Interviewer: The target is a putative restriction endonuclease domain-containing protein from Cyanophyceae: MLTRSPTKTRSLEEYRNLETIAEVKHEYHDGEIIEMTGGSINHNRLVRNLIRLLDNALRKTIYEVFPSDLRLWIPQYNRGLYPDLMIIAGEPLFSDNRNDEILNPCLIIEVLSPSTSGYDRGDKFRYYRSIPQLNQYLLVSQGEILIESYSKTSDNNWLLQEYTPARGIISLDSLGISLNLADIYEGIDFNLNS

The starting binder is a nanobody, numbered sequentially rather than by an antibody scheme: QVQLVESGGALVQPGGSLRLSCAASGFTSGISYMRWYRQAPGKEREWVATIGVGVGGFAYEDSVKGRFTISRDDARNTVYLQMNSLKPEDTAVYYCAKSDSALAEPETVTSWGQGTQVTVSS

In silico complex, binder last:
């Protein structure tokens, strides 16, 4: 029987030390450190629009929205991730007395790219479902006006709803608010993604 | 029908403290919000503080941050507002409210209390 050389895996502490001084962000995937790439101009426009709309809508509420520079730690899957947006209810719950790594989003938003959309719908959503506080997960298309919403129901089930121009309004039922789809997609040039 | 009963309003001197209580008829399963509003004479009713029910968290109007604390006793179905370092501008009728919306706009409120008077004067 041939003995394989062990693949070097990086510890969580090693990842955190490297990430503190890194010039670009990396995700931690159960011992692997994965460099993140930048987003398209439409990705950035969608994230910008969503932050503006959500920050305005959530004023005077218990909720706070955060952009992708805040790290999400998922203990069950040993993963450090950077969702495009996270919403926290009340106080952030920090891992290991840090101020840059949280455990407790109640809503996560990902802006899809062609190269990652299968992952965002598949394994990444599986990791997110292990977060006890998570009640809603949004997948925002760049190529058309389409948002897919997964909302947690009372029986640990998840309801998928699609929001298209025919509806015009997306309900963030876990928050009890609504957003206009036209506002979310303001200034998006779909010809850039064809 | 949800019923909210406030108590604890009083006349106090500047710098004093009060604790308001709001007894509610049952908290249902699911997420809702309990809030305090206040209305000074000749002014619009304004939001003061919110606490989540079925979700953790609280929020405060900027003018009361650090002085007021909202809390909840689940066993007694009661929401409290601890008011410290009271100022004359805190004089108002204080209302307890329940809503199913995260938004603090008074139009989202589904139940109001009758109010309790707080007066801060020397």
């Amino acid at each position: 029987m041939l003995t394989r050389s062990p693949t070097k895996t990086r510890s969580l502490e090693e990842y955190r030390n490297l990430e503190t001084i890194a010039e670009v962000k990396h995700e931690y995937h159960d011992g692997e450190i994965i460099e993140m790439t930048g987003g398209s101009i439409n990705h950035n426009r969608l994230v910008r629009n969503l932050i503006r709309l959500l920050d305005n809508a959530l004023r005077k509420t218990i909720y706070e929205v955060f952009p992708s520079d805040l790290r999400l730690w998922i203990p069950q899957y040993n993963r450090g991730l950077y969702p495009d947006l996270m919403i926290i209810a009340g106080e952030p719950l920090f891992s290991d007395n840090r101020n840059d790594e949280i455990l407790n989003p109640c809503l996560i938003i990902e802006v899809l790219s062609p190269s990652t959309s299968g992952y965002d719908r598949g394994d990444k959503f599986r990791y997110y479902r292990s977060i006890p506080q998570l009640n809603q997960y949004l997948l925002v298309s760049q190529g058309e006006i389409l948002i897919e919403s997964y909302s947690k129901t009372s029986d640990n089930n998840w309801l998928l709803q699609e929001y298209t121009p025919a509806r015009g309004i997306i309900s963030l039922d876990s928050l009890g608010i609504s957003l206009n789809l036209a506002d979310i997609y303001e200034g998006i040039d779909f010809n850039l993604n064809s | 029908q949800v019923q909210l009963v406030e108590s604890g309003g009083a006349l106090v001197q500047p710098g004093g403290s009060l604790r308001l209580s709001c007894a509610a008829s049952g908290f249902t399963s699911g997420i809702s919000y309990m809030r305090w509003y206040r209305q000074a004479p000749g002014k619009e009713r304004e939001w003061v503080a919110t606490i989540g029910v079925g979700v953790g968290g609280f929020a405060y109007e900027d003018s009361v941050k650090g002085r007021f604390t909202i809390s909840r006793d689940d066993a007694r179905n009661t929401v409290y507002l601890q008011m410290n370092s009271l100022k004359p501008e805190d004089t108002a009728v204080y209302y307890c409210a329940k809503s199913d919306s995260a938004l603090a706009e008074p139009e989202t409120v589904t139940s109001w209390g009758q109010g309790t008077q707080v007066t801060v004067s020397s």

Where do they meet?

Designer: Mainly along target residues K60 to Y63 and L175 to I177, where loops run into strands. In the binder's CDR1, Y33 lies against target I62 and Y63 and hydrogen-bonds to the latter. Framework W47 meets target K60, while CDR2's T50 rests on target I62 and its A59 on T61 and I62.

In CDR3, S101 hydrogen-bonds to the backbone of target G176. Binder A102 sits against target T61 and Y63, with a backbone-to-backbone hydrogen bond to L175, and binder L103 leans on target I177. All the structures and binding effects here are computed predictions that experiments would have to confirm.

Interviewer: What does Y33M do to the starting binder?

Designer: Predicted binding is far weaker, and the variant has no reliable placement. Methionine is hydrophobic, but it has neither tyrosine's flat ring to lay against target I62 and Y63 nor its hydroxyl for hydrogen bonding. Either loss could matter.

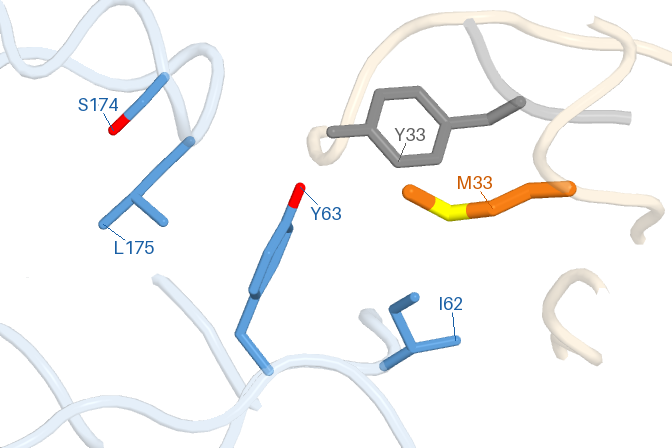
Y33M beside target I62 and Y63, with the old side chain gray, the new one orange and target residues blue. Here and below, any dashes link polar atoms that lie close in one sampled model; some don't hold up in repeat predictions, and the text doesn't count them.

Interviewer: And G52N, in CDR2?

Designer: It also gives much weaker predicted binding. The glycine only grazes target I62, yet with asparagine no convincing complex forms. There may be no room for a side chain, or the loop may need glycine's backbone freedom.

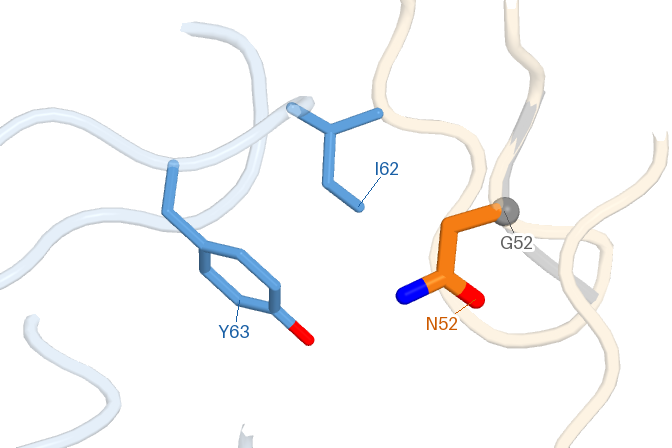
G52N overlaid on the earlier pose, with target I62 and Y63.

Interviewer: How about D100K, in CDR3?

Designer: Predicted binding is stronger, so this variant becomes the incumbent, the design that later swaps build on and are compared with. Aspartate has no steady target contact, whereas lysine brushes target L175 and G176. Such light contact explains little, though the charge reversal may contribute.

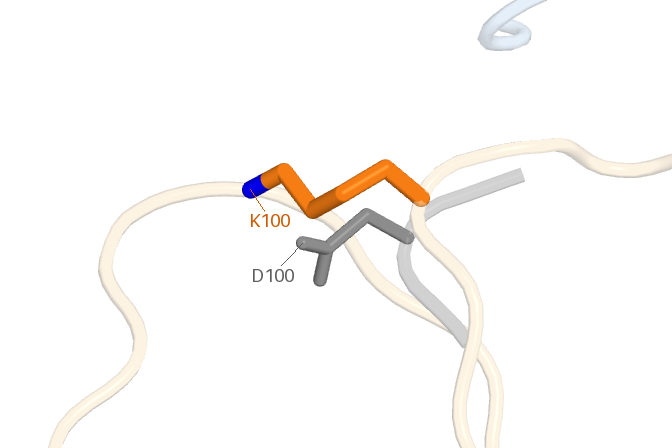
D100K, with no target residue near enough to draw.

Interviewer: What happens next door with S101L?

Designer: The prediction is weaker binding. Leucine rests against target G176 but cannot make serine's hydrogen bond to it, and the backbone bond between binder A102 and target L175 disappears too. Serine seems to help hold its neighbour in position.

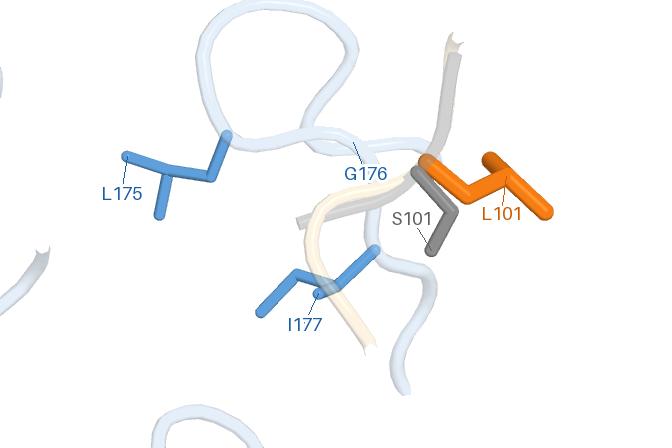
S101L with target L175, G176 and I177.

Interviewer: And that neighbour, with A102V?

Designer: Binding is predicted to be far weaker, with no dependable pose. Alanine fits against target T61 and Y63 while its backbone bonds to L175. Valine's extra methyl groups probably prevent that close approach.

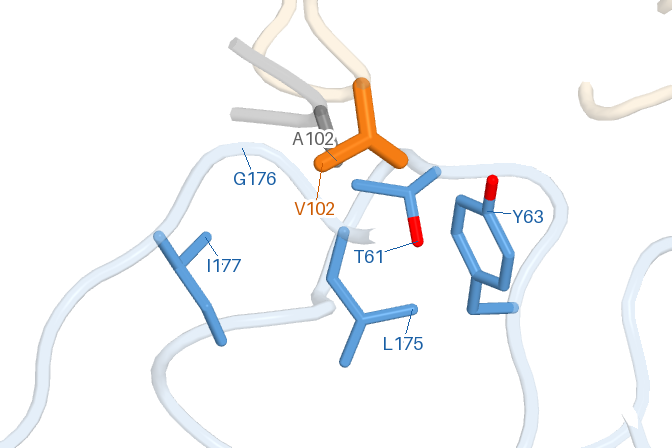
A102V among target T61, Y63 and L175.

Interviewer: What comes of K100D/L103A?

Designer: Much weaker predicted binding, and the binder's position becomes uncertain. The pair undoes the favourable lysine swap and shortens the side chain that meets target I177. Both may hurt, but alanine's own effect isn't isolated. The incumbent keeps K100 and L103.

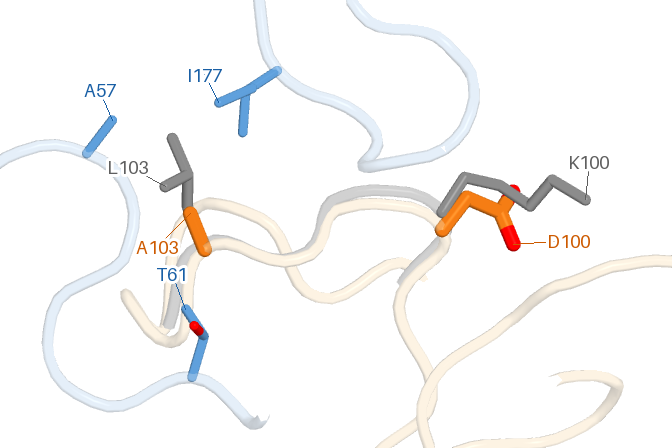
K100D/L103A with target A57, T61 and I177.

Interviewer: How does I31L fare in CDR1?

Designer: Predicted binding is far weaker. Isoleucine only skims target Y63, N135 and S174, so the contacts don't explain why the leucine variant lacks a clear pose. Moving the side chain's branch point might disturb the loop's own packing.

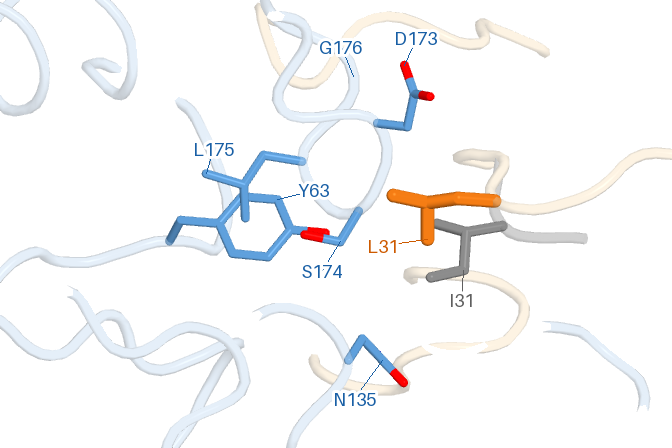
I31L near target Y63, N135 and S174.

Interviewer: What about F58A, in CDR2?

Designer: Predicted binding is essentially unchanged. Phenylalanine and alanine both make only glancing contact with target I62, suggesting that the ring adds little to the interface. With no gain, the incumbent retains F58.

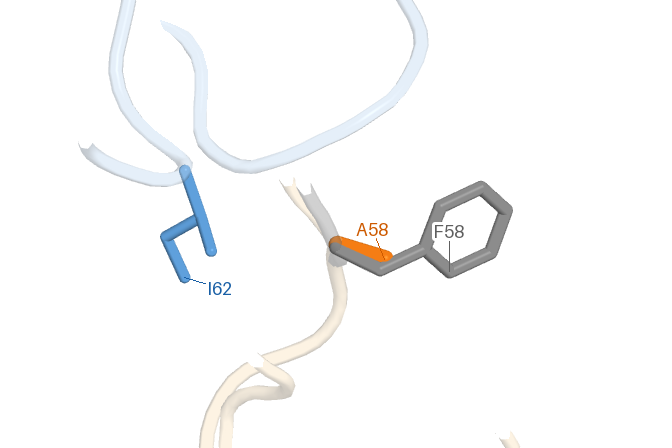
F58A beside target I62.

Interviewer: And G56S/A104P together?

Designer: The pair makes predicted binding stronger, and both swaps join K100 in the incumbent. In CDR2, serine brushes target I62, A89 and G90 just as glycine does. In CDR3, proline settles against target K60, which alanine hardly reaches. That packing, perhaps with a stiffer loop, is a plausible cause, but neither swap can be credited alone.

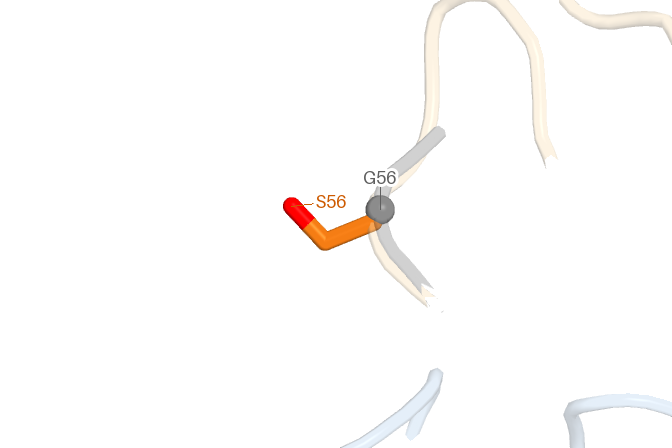
G56S, with no target residue close enough to show.

Interviewer: What does L103Y do?

Designer: It leaves predicted binding far weaker. The binder adopts a different pose: where leucine meets target I177, tyrosine lies against target Y15, L18, E19, H26 and I33, hydrogen-bonding to E19's side chain and backbone. The ring may be too bulky for the original site, and new contacts elsewhere need not mean a better design.

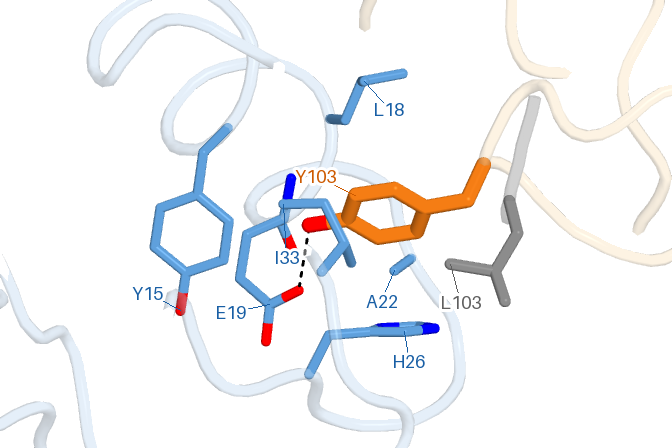
L103Y with the old binder laid onto the new pose, near target Y15, L18, E19, H26 and I33.

Interviewer: Back at binder position 101, what about S101V?

Designer: Predicted binding is weaker than the incumbent's. Valine has no hydroxyl to bond with target G176 and scarcely contacts it. As with leucine, binder A102 also loses its backbone bond to target L175, which again suggests that these bonds are linked.

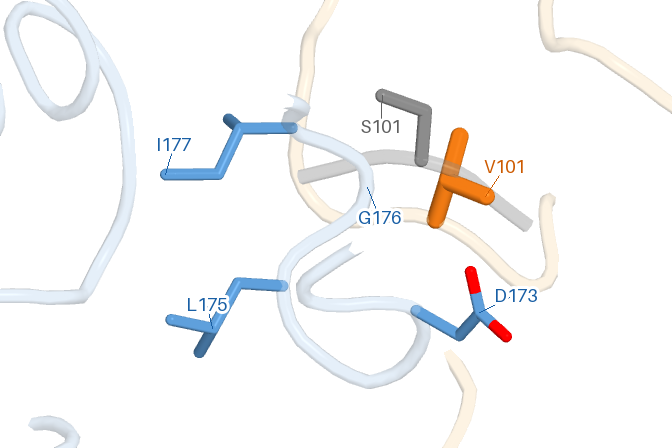
S101V alongside target L175, G176 and I177.

Interviewer: How does A59L turn out in CDR2?

Designer: Far weaker binding is predicted, without a trustworthy pose. Alanine's methyl group already sits against target T61 and I62, so leucine probably needs more room than that surface allows.

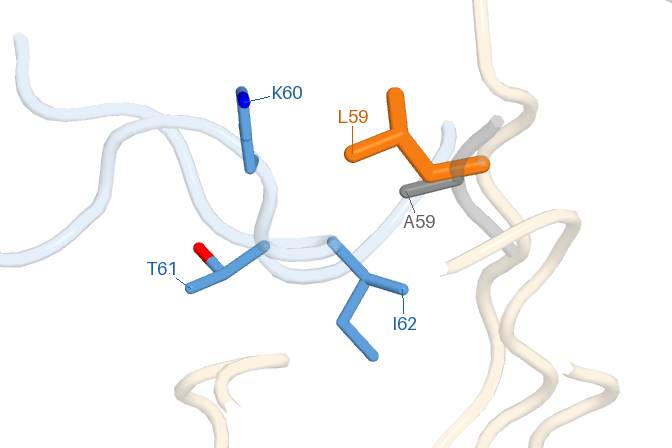
A59L with target K60, T61 and I62.

Interviewer: And G52F?

Designer: Predicted binding is much weaker, and glycine's light touch on target I62 gives way to an uncertain placement. Polar asparagine and aromatic phenylalanine both fare badly here, which points to space or backbone shape more than polarity.

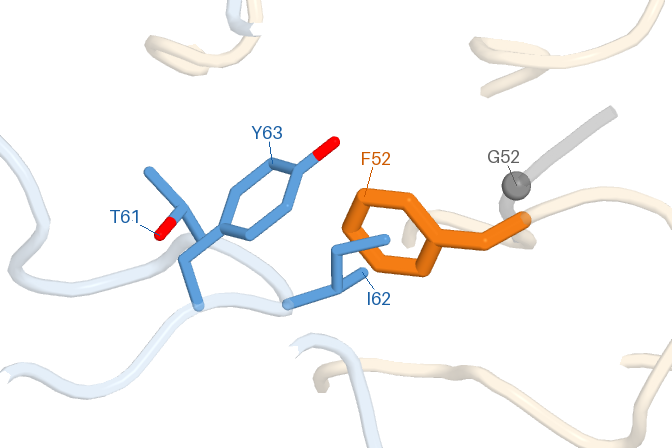
G52F overlaid on the earlier pose, with target T61, I62 and Y63.

Interviewer: What is the result of F58L/A59P?

Designer: Far weaker predicted binding, with no well-defined complex. Binder position 58 only grazes target I62 and tolerates alanine, so suspicion falls on proline, which could distort the backbone where binder A59 meets target T61 and I62. The pair doesn't establish that, however.

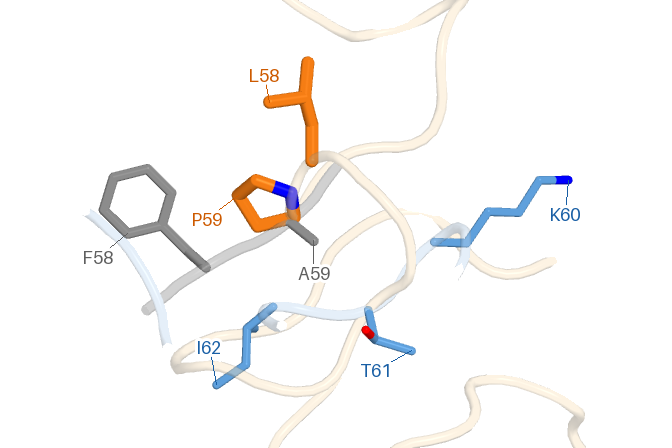
F58L/A59P superimposed on the earlier pose, beside target K60, T61 and I62.

Interviewer: How about S101T?

Designer: Binding is predicted to be much weaker, and the binder cannot be placed reliably. Threonine keeps a hydroxyl, so that group alone isn't enough. Taken with leucine and valine, it suggests that bonding to target G176 also requires serine's small, unbranched shape.

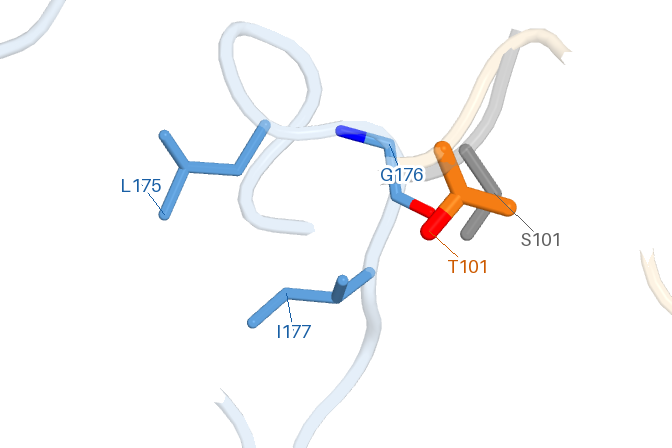
S101T laid onto the earlier pose, near target L175, G176 and I177.

Interviewer: What happens with L103Q?

Designer: Predicted binding is stronger, and Q103 enters the incumbent. Glutamine preserves leucine's packing against target I177 and adds a hydrogen bond to the backbone of target A57, in a helix. Its methylene groups likely supply the packing while its amide reaches a polar partner that leucine cannot use.

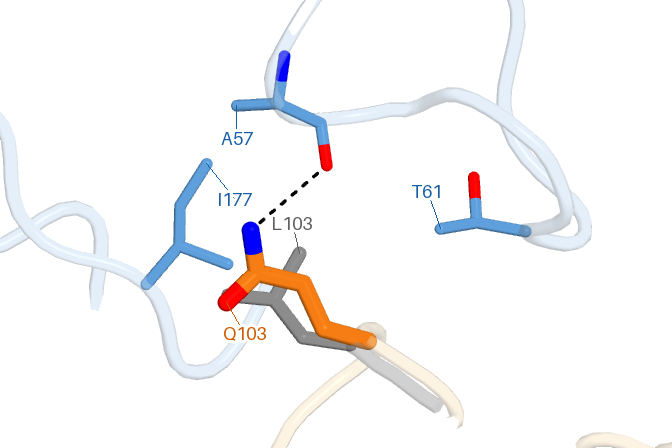
L103Q with target A57, T61 and I177.

Interviewer: And Q103E?

Designer: That makes predicted binding far weaker. Glutamate still lies against target I177, but the bond to target A57 is gone. Glutamine probably donates a hydrogen bond to the backbone carbonyl, which charged glutamate cannot do, and partly burying that charge may cost more still.

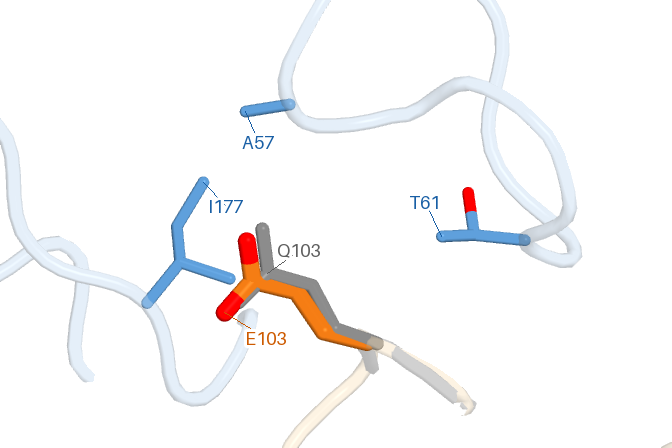
Q103E with target A57, T61 and I177.

Interviewer: Which design comes out best overall?

Designer: The one carrying G56S/D100K/L103Q/A104P, with far stronger predicted binding than the start: QVQLVESGGALVQPGGSLRLSCAASGFTSGISYMRWYRQAPGKEREWVATIGVGVSGFAYEDSVKGRFTISRDDARNTVYLQMNSLKPEDTAVYYCAKSKSAQPEPETVTSWGQGTQVTVSS

Its interface is modelled with confidence and preserves the starting contacts. In addition, binder Q103 bonds to target A57, binder P104 rests on target K60, and the unchanged binder V55 lies against target I62.

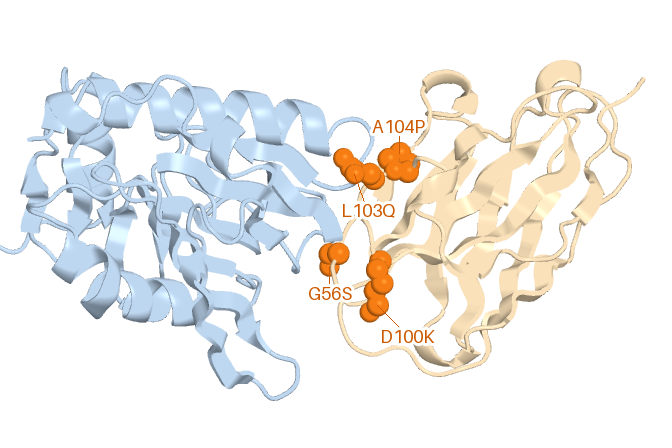
The whole final complex, with the target pale blue, the binder pale orange and side chains that differ from the start as orange spheres.

Interviewer: So what does this target want from a binder?

Designer: The predictions favour close packing along target K60 to Y63, combined with hydrogen bonds to the target backbone at A57, L175 and G176. On the binder, that means tyrosine at 33 to pack and bond, serine at 101, and glutamine at 103 to pack while offering a neutral hydrogen-bond donor. Small residues are preferred at 52, 59 and 102: glycine at the first and alanine at the others.

They also favour lysine at 100 and the S56/P104 pair, while the ring at 58 appears dispensable. Binder W47, T50 and V55 supply packing, though no variant probes them. The swaps to avoid are added bulk at 52, 59, 101 or 102, methionine at 33, and tyrosine or glutamate at 103. Even conservative changes such as I31L and S101T carry a large predicted cost.